A helical minibinder against a PepSY domain-containing protein

The starting design was an 80-residue minibinder that laid two helices against a PepSY domain-containing protein from Algoriphagus. Every structure and every judgment about binding here was predicted by computation, and none was measured.

The target's sequence was: MKTSIKLFTLILFTFLMACSSTDAEDPLDVFREIAYNSLTATEKSSLIGDWKEAEVGSWVDGYYLVSFATKDDSTLGPIRVVVDPVRGVVIEKLPRF

The binder began as: NNNEEDEEELKAVMAAITYYLRKKKQTKNKKEEKEISAKIKRLVKKASKILKKLKKNNSPEEVEFYEKEFEALLEKIKQQ

Here is the predicted structure of the unmutated complex.
């Protein structure tokens, strides 16, 4: 009886942890990953937050714009990368401000 | 509108499936291959749900392209 309560509590806790991380599949993460992997080590070190937090918006010709917030945004703006997820390539990296 | 959002989401999901199919062919690591396959399966379920929604709200002509593209992806998945 007491063992069943402890097991139920452990299962419930595990379930709550799984629920809090269950934004399990964001298709935009493909766009973010392609863009992130194109960055230099210096660029990666300048990012604020995790690469999965990058903003993704539509671009021309069916491409996507991935924008990474950086420590230098007030002077240089975000790092902006145009990707083609179908081919799995970076089309271009937009100039900083 | 809802229709445009669903269409854009379906395009993004199918692009993600296409990317992971390519990545699966390139990997030599069996752990990574299994992880990629799991991602593909979840994305296929997501695409299927969106496509069913689009079929309810649109003419067959409007969704035919996406249906054909999705069926082609399913066939590629089967062949792996």
């Amino acid at each position: 009886m007491k063992t069943s309560i402890k097991l139920f509590t452990l299962i419930l806790f595990t379930f709550l942890m799984a629920c809090s991380s269950t934004d399990a599949e964001d298709p935009l993460d493909v766009f973010r990953e392609i863009a992130y992997n194109s960055l230099t080590a210096t660029e990666k070190s300048s990012l604020i937050g995790d690469w999965k937090e990058a903003e993704v918006g539509s671009w021309v010709d069916g491409y996507y714009l991935v924008s990474f917030a950086t420590k230098d945004d007030s002077t240089l703006g975000p790092i902006r990368v145009v990707v083609d997820p179908v081919r799995g390539v970076v089309i271009e990296k937009l100039p900083r401000f | 509108n809802n229709n445009e959002e669903d269409e854009e989401e379906l395009k993004a999901v199918m692009a993600a499936i296409t990317y992971y199919l390519r990545k699966k062919k390139q990997t030599k690591n069996k752990k990574e291959e299994k992880e990629i396959s799991a991602k593909i399966k979840r994305l296929v379920k997501k695409a299927s749900k969106i496509l069913k929604k689009l079929k309810k709200n649109n003419s067959p002509e409007e969704v035919e392209f996406y249906e054909k593209e999705f069926e082609a992806l399913l066939e590629k998945i089967k062949q792996q």

On the binder's first helix, A12, V13, A16, Y19 and Y20 covered a hydrophobic patch formed by target P27, V30, F31 and I34. Binder A15 rested on target P85, and binder R22 lay against target R87 while hydrogen-bonding to the backbone of V86. Binder K23 formed a salt bridge with target E33. From the second helix, K39, R42 and L43 gathered around target E25, with R42 pairing with its charge and L43 also reaching target P27.

All changes were made in the binder, and each variant was built on the running best and compared with it.

The first variant, Y20E, scored below the starting design. The tyrosine had lain against target V30, and with glutamate the binder could not be placed reliably. A charged carboxylate was probably a poor substitute for an aromatic ring beside a valine.

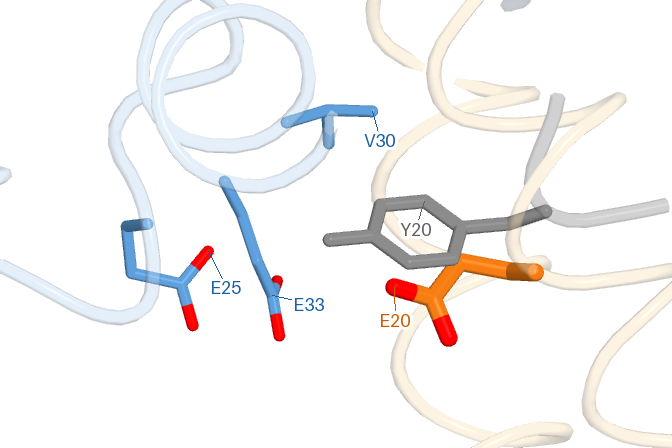
Y20E is shown with the old side chain in gray, the new one in orange, and target E25, V30 and E33 in blue. In every panel, a dashed line is a polar contact in that particular model; some don't hold up in repeat predictions, and the text doesn't count them.

R22M, K23A and L43I together gave a predicted loss. Methionine could not supply arginine's hydrogen bond to target V86, alanine could not pair with target E33, and isoleucine reshaped the side chain facing target E25 and P27. No dependable complex emerged, and the three effects could not be separated.

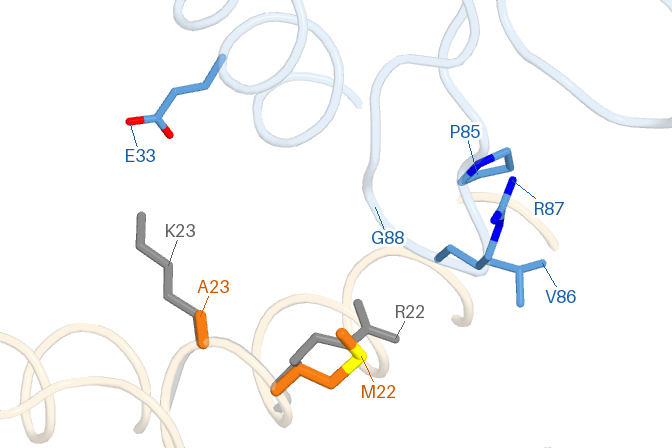
R22M and K23A are shown with target E33, P85, V86, R87 and G88.

A16Y was disfavored by the calculation. The alanine's methyl group had fitted against target P27 and V30, whereas the tyrosine variant had no well-defined placement. The likely problem was too little room for a ring.

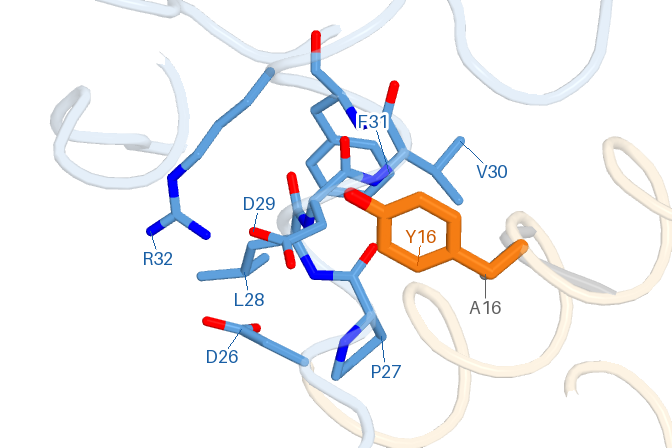
A16Y is overlaid on the earlier pose, near target P27, V30 and F31.

A16M also scored below the starting design, and its binding geometry was again uncertain. Methionine is flexible and hydrophobic, so the two results together suggested that the space beside target P27 and V30 called for a small residue.

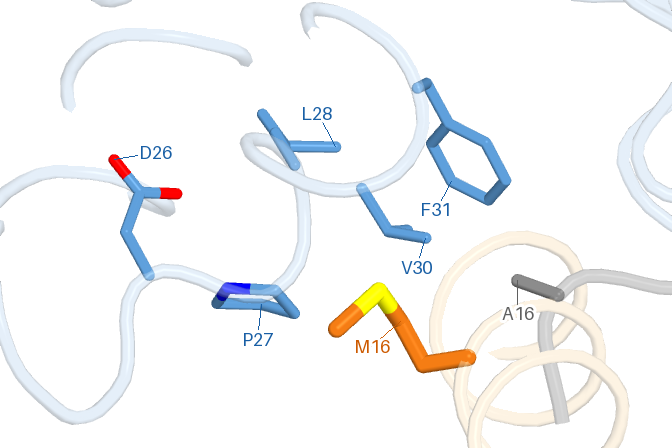
A16M is shown with target D26, P27, L28, V30 and F31.

K46Q, on the second helix, produced a large predicted gain and became the running best. The lysine had only grazed target E25 and P27. Glutamine settled against target A24 and E25 and hydrogen-bonded to the E25 backbone, while binder K39 gained a salt bridge to the same glutamate. A neutral amide is a good partner for exposed backbone, and it plausibly helped anchor this target loop.

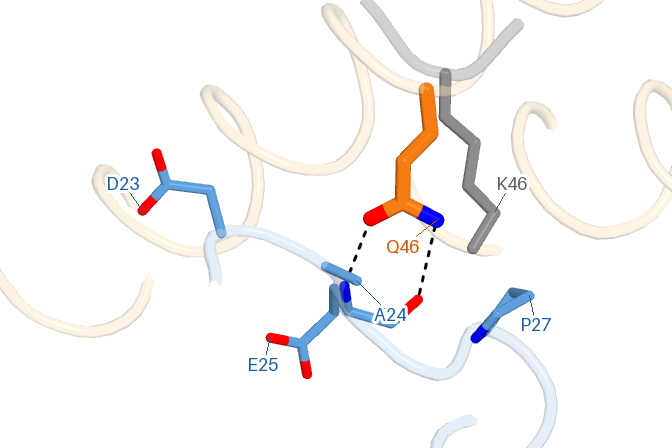
K46Q is shown with target D23, A24, E25 and P27.

The combination of Y19H, R22K and K39E scored far below that new running best. The original residues had covered target V30 and I34, bonded to the V86 backbone and paired with E25, respectively, and the variant could not be positioned with confidence. Putting an acid beside target E25 may have caused repulsion, although the other two changes could also have contributed.

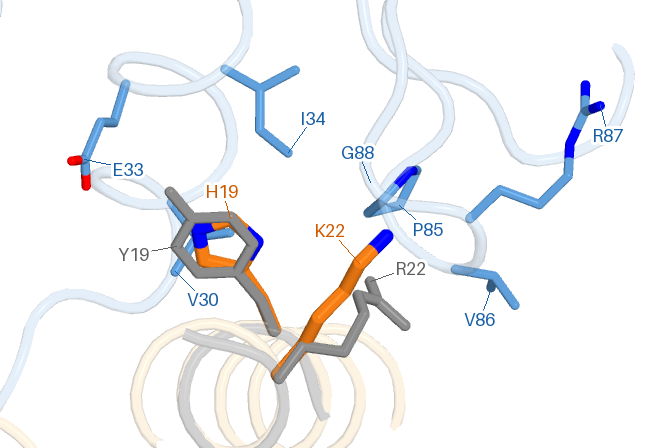
Y19H and R22K are overlaid on the earlier pose, near target V30, I34 and V86.

E8V was computed to be unfavorable. The glutamate had just brushed target Y64, and valine made no consistent contact with the target. The added hydrophobic group thus found no partner, but such marginal contacts did not really explain the loss.

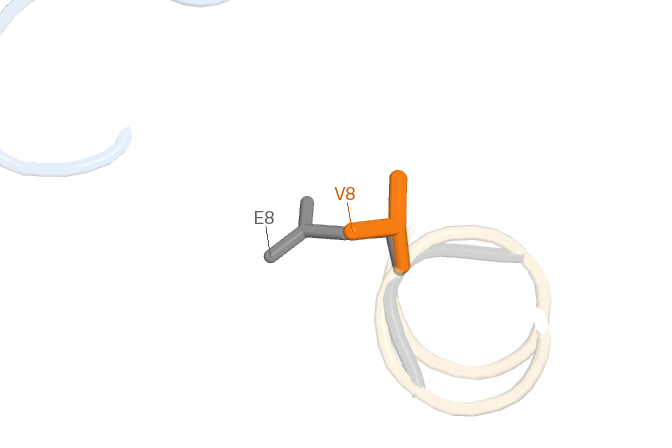
E8V is shown with the old binder overlaid on the new pose and no target residue near enough to draw.

Combining E8N, R22M and R42E brought a large predicted loss, with no trustworthy model of the complex. Besides altering the peripheral position 8, it removed one arginine that bonded to target V86 and another that touched target D23 and paired with E25. A glutamate facing those two acids was a plausible liability, though it was never tested alone.

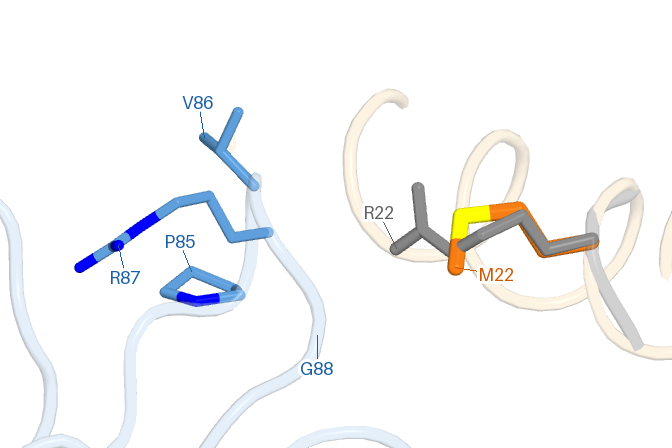
R22M is overlaid on the earlier pose, beside target P85, V86, R87 and G88.

A12S was strongly disfavored by the calculation. Alanine had touched both target P27 and F31, and serine kept only P27, although binder R42 gained packing against target E25. In this setting, a hydroxyl may have suited the phenylalanine ring less well than a plain methyl group did.

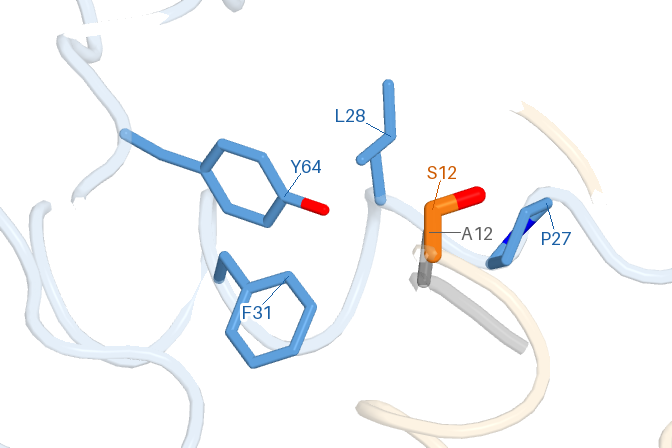
A12S is shown with target P27, L28, F31 and Y64.

A variant carrying R42Q, L43H and K45N was expected to be a much weaker binder. Previously, R42 had engaged target D23 and E25, L43 had lain on target E25 and P27, and K45 had skimmed target D23. The new contacts could not be read reliably. Either the loss of positive charge beside an acidic loop or the added polarity over the proline could have mattered.

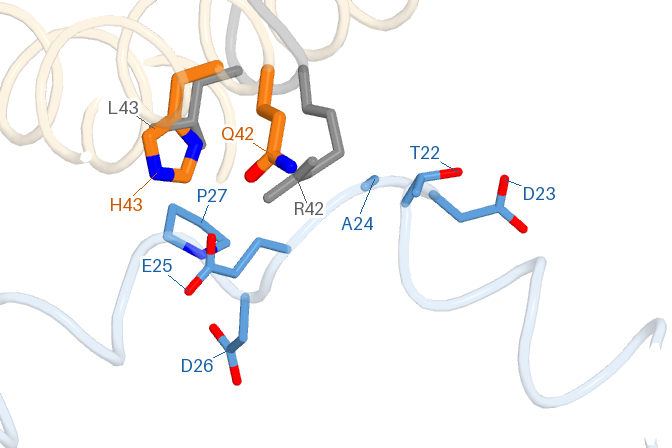
R42Q and L43H are shown with the target stretch from T22 to P27.

L43Q alone scored far below the running best. Leucine's contacts with target E25 and P27 gave way to an uncertain arrangement of the two proteins. Since glutamine is similar in size but polar, this pointed to a need for hydrophobic surface at binder position 43.

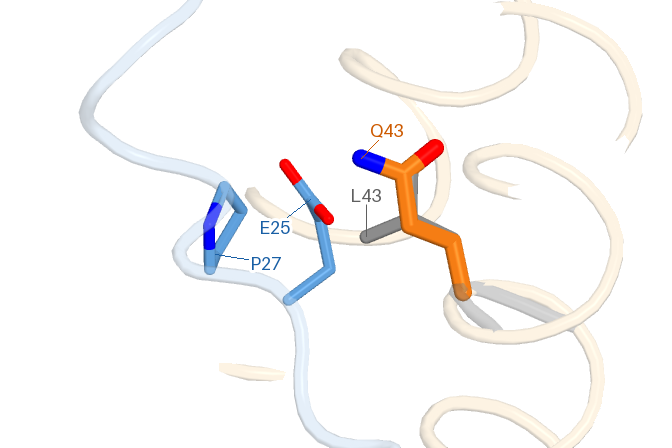
L43Q is overlaid on the earlier pose, beside target E25 and P27.

With A12E, the predicted loss was large. The glutamate touched target P27 and L28 in place of P27 and F31. Elsewhere, binder R22 gained a hydrogen bond to the backbone of target R87, and binder K39 lost its packing against target E25. Holding a charge among nonpolar side chains probably cost more than the new contacts returned.

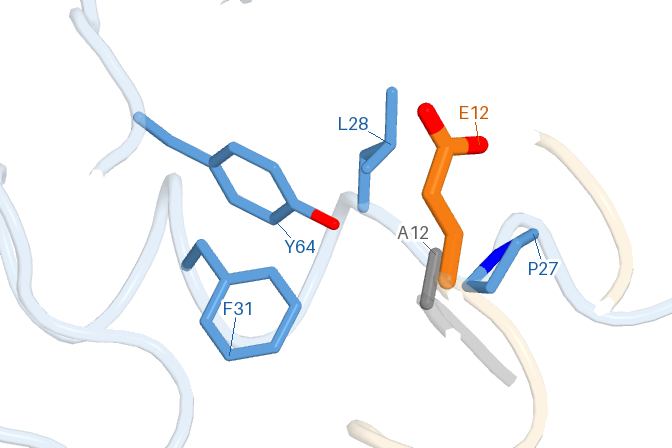
A12E is shown with target P27, L28, F31 and Y64.

K39R was computed to be highly unfavorable. Arginine preserved the salt bridge to target E25 but not lysine's packing against it. Binder A12 also lost target F31, while binder R22 gained a bond to the backbone of target R87. Keeping the charge was not enough, perhaps because the bulkier group disturbed how the binder sat.

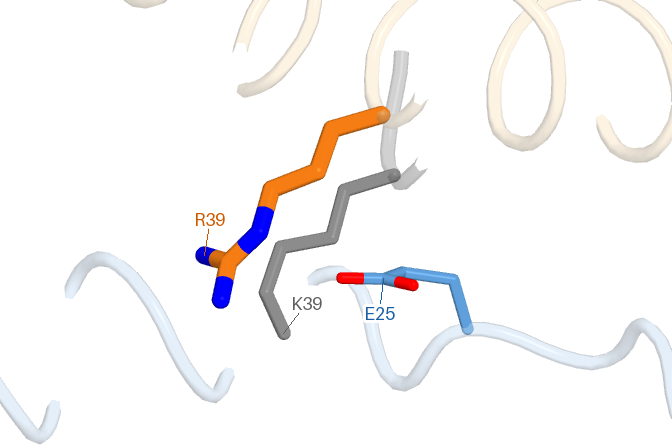
K39R is shown with target E25.

V13I scored above the running best and was carried forward with K46Q. Like valine, isoleucine rested on target P27, and binder R42 picked up a contact with target A24. The extra carbon may have filled the space over the proline more snugly while keeping it nonpolar.

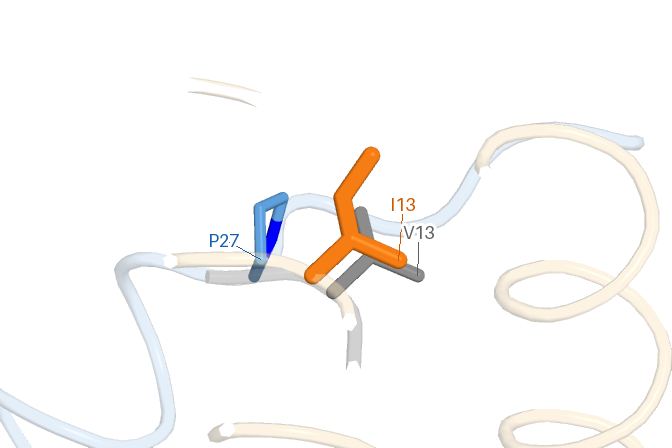
V13I is shown with target P27.

A12S, tried on this updated design, gave a large predicted loss once more. Alanine had sat against target F31, whereas serine made only glancing contact with target P27, L28, F31 and Y64. It apparently gave up a hydrophobic contact without finding a replacement, and binder R42 lost target A24 as well.

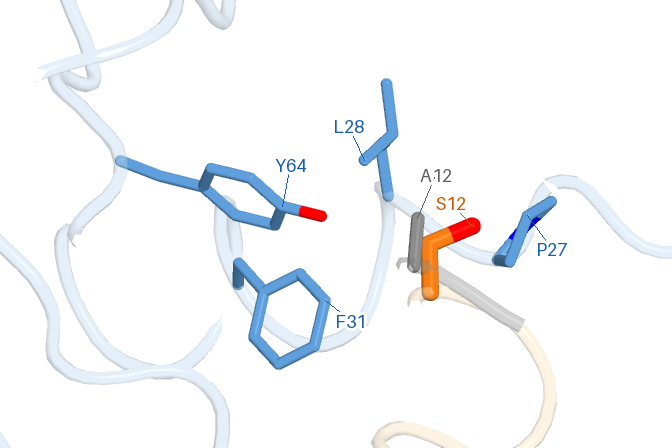
A12S in the design carrying I13 is shown with target P27, L28, F31 and Y64.

R42I scored below the running best and was not carried forward. Arginine had touched target D23 and A24 and formed a salt bridge with E25. Isoleucine lay against target A24 and E25 but offered no charge, which probably suited this acidic loop less well.

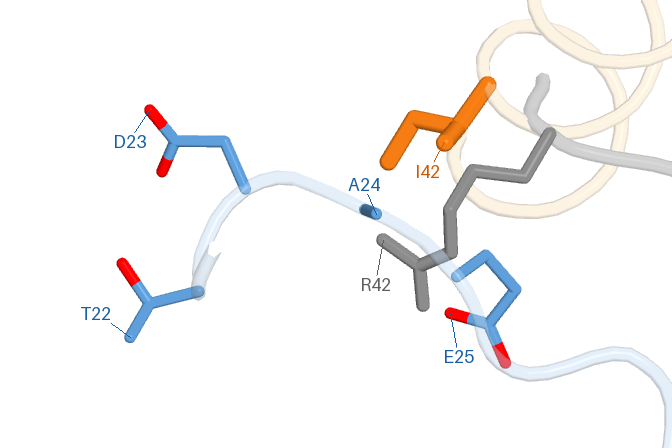
R42I is shown with target T22, D23, A24 and E25.

A12S, R22N and L43F together were favored by the calculation and became the running best. The binder shifted on the target. Serine now lay against target P27 and L28 instead of F31, asparagine kept the hydrogen bond to the target V86 backbone, and phenylalanine added target D26 to leucine's contacts with E25 and P27. Binder A15 gained target Y64, and binder Y19 gained target F31. In exchange, binder A16 left target V30, binder K23 lost its salt bridge to target E33, and binder K39 lost its packing against target E25. The shift may have accommodated serine by letting other residues cover F31, but no single change could be credited.

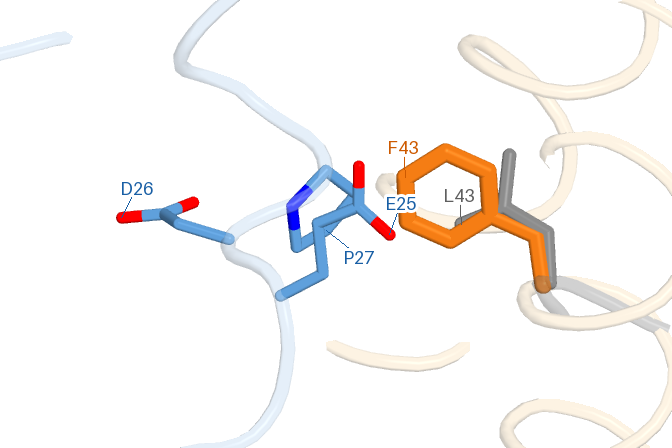
L43F is shown with the old binder overlaid on the new pose, beside target E25, D26 and P27.

The best design overall carried A12S, V13I, R22N, L43F and K46Q. It scored far above the start, and its interface was predicted with confidence.

Its sequence was: NNNEEDEEELKSIMAAITYYLNKKKQTKNKKEEKEISAKIKRFVKQASKILKKLKKNNSPEEVEFYEKEFEALLEKIKQQ

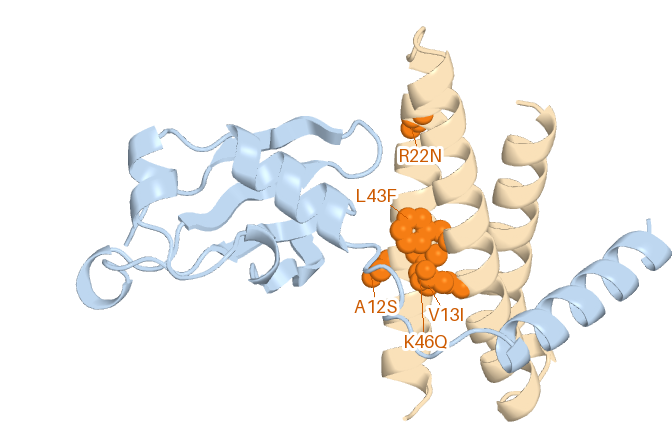
The final complex is shown with the target in pale blue, the binder in pale orange, and side chains that differ from the start as orange spheres.

For this target, the predictions favored a binder that covered the hydrophobic patch and held the neighboring acidic loop. On the first helix, that meant isoleucine at 13 and a small alanine at 16 over target P27, tyrosines at 19 and 20 around target V30, and alanine at 15 against target F31 and Y64, with binder T18 and a hydrogen-bonding residue at 22 meeting target V86. On the second helix, it meant lysine at 39 and arginine at 42 to pair with target E25, a hydrophobic leucine or phenylalanine at 43, and glutamine at 46 to bond to the loop's backbone.

The predictions argued against bulk at binder position 16, glutamate at 12 or 20, a polar residue at 43, and replacing K39 or R42, even with arginine at 39. Serine at 12 was disfavored on its own and accepted only alongside R22N and L43F, where the binder sat differently.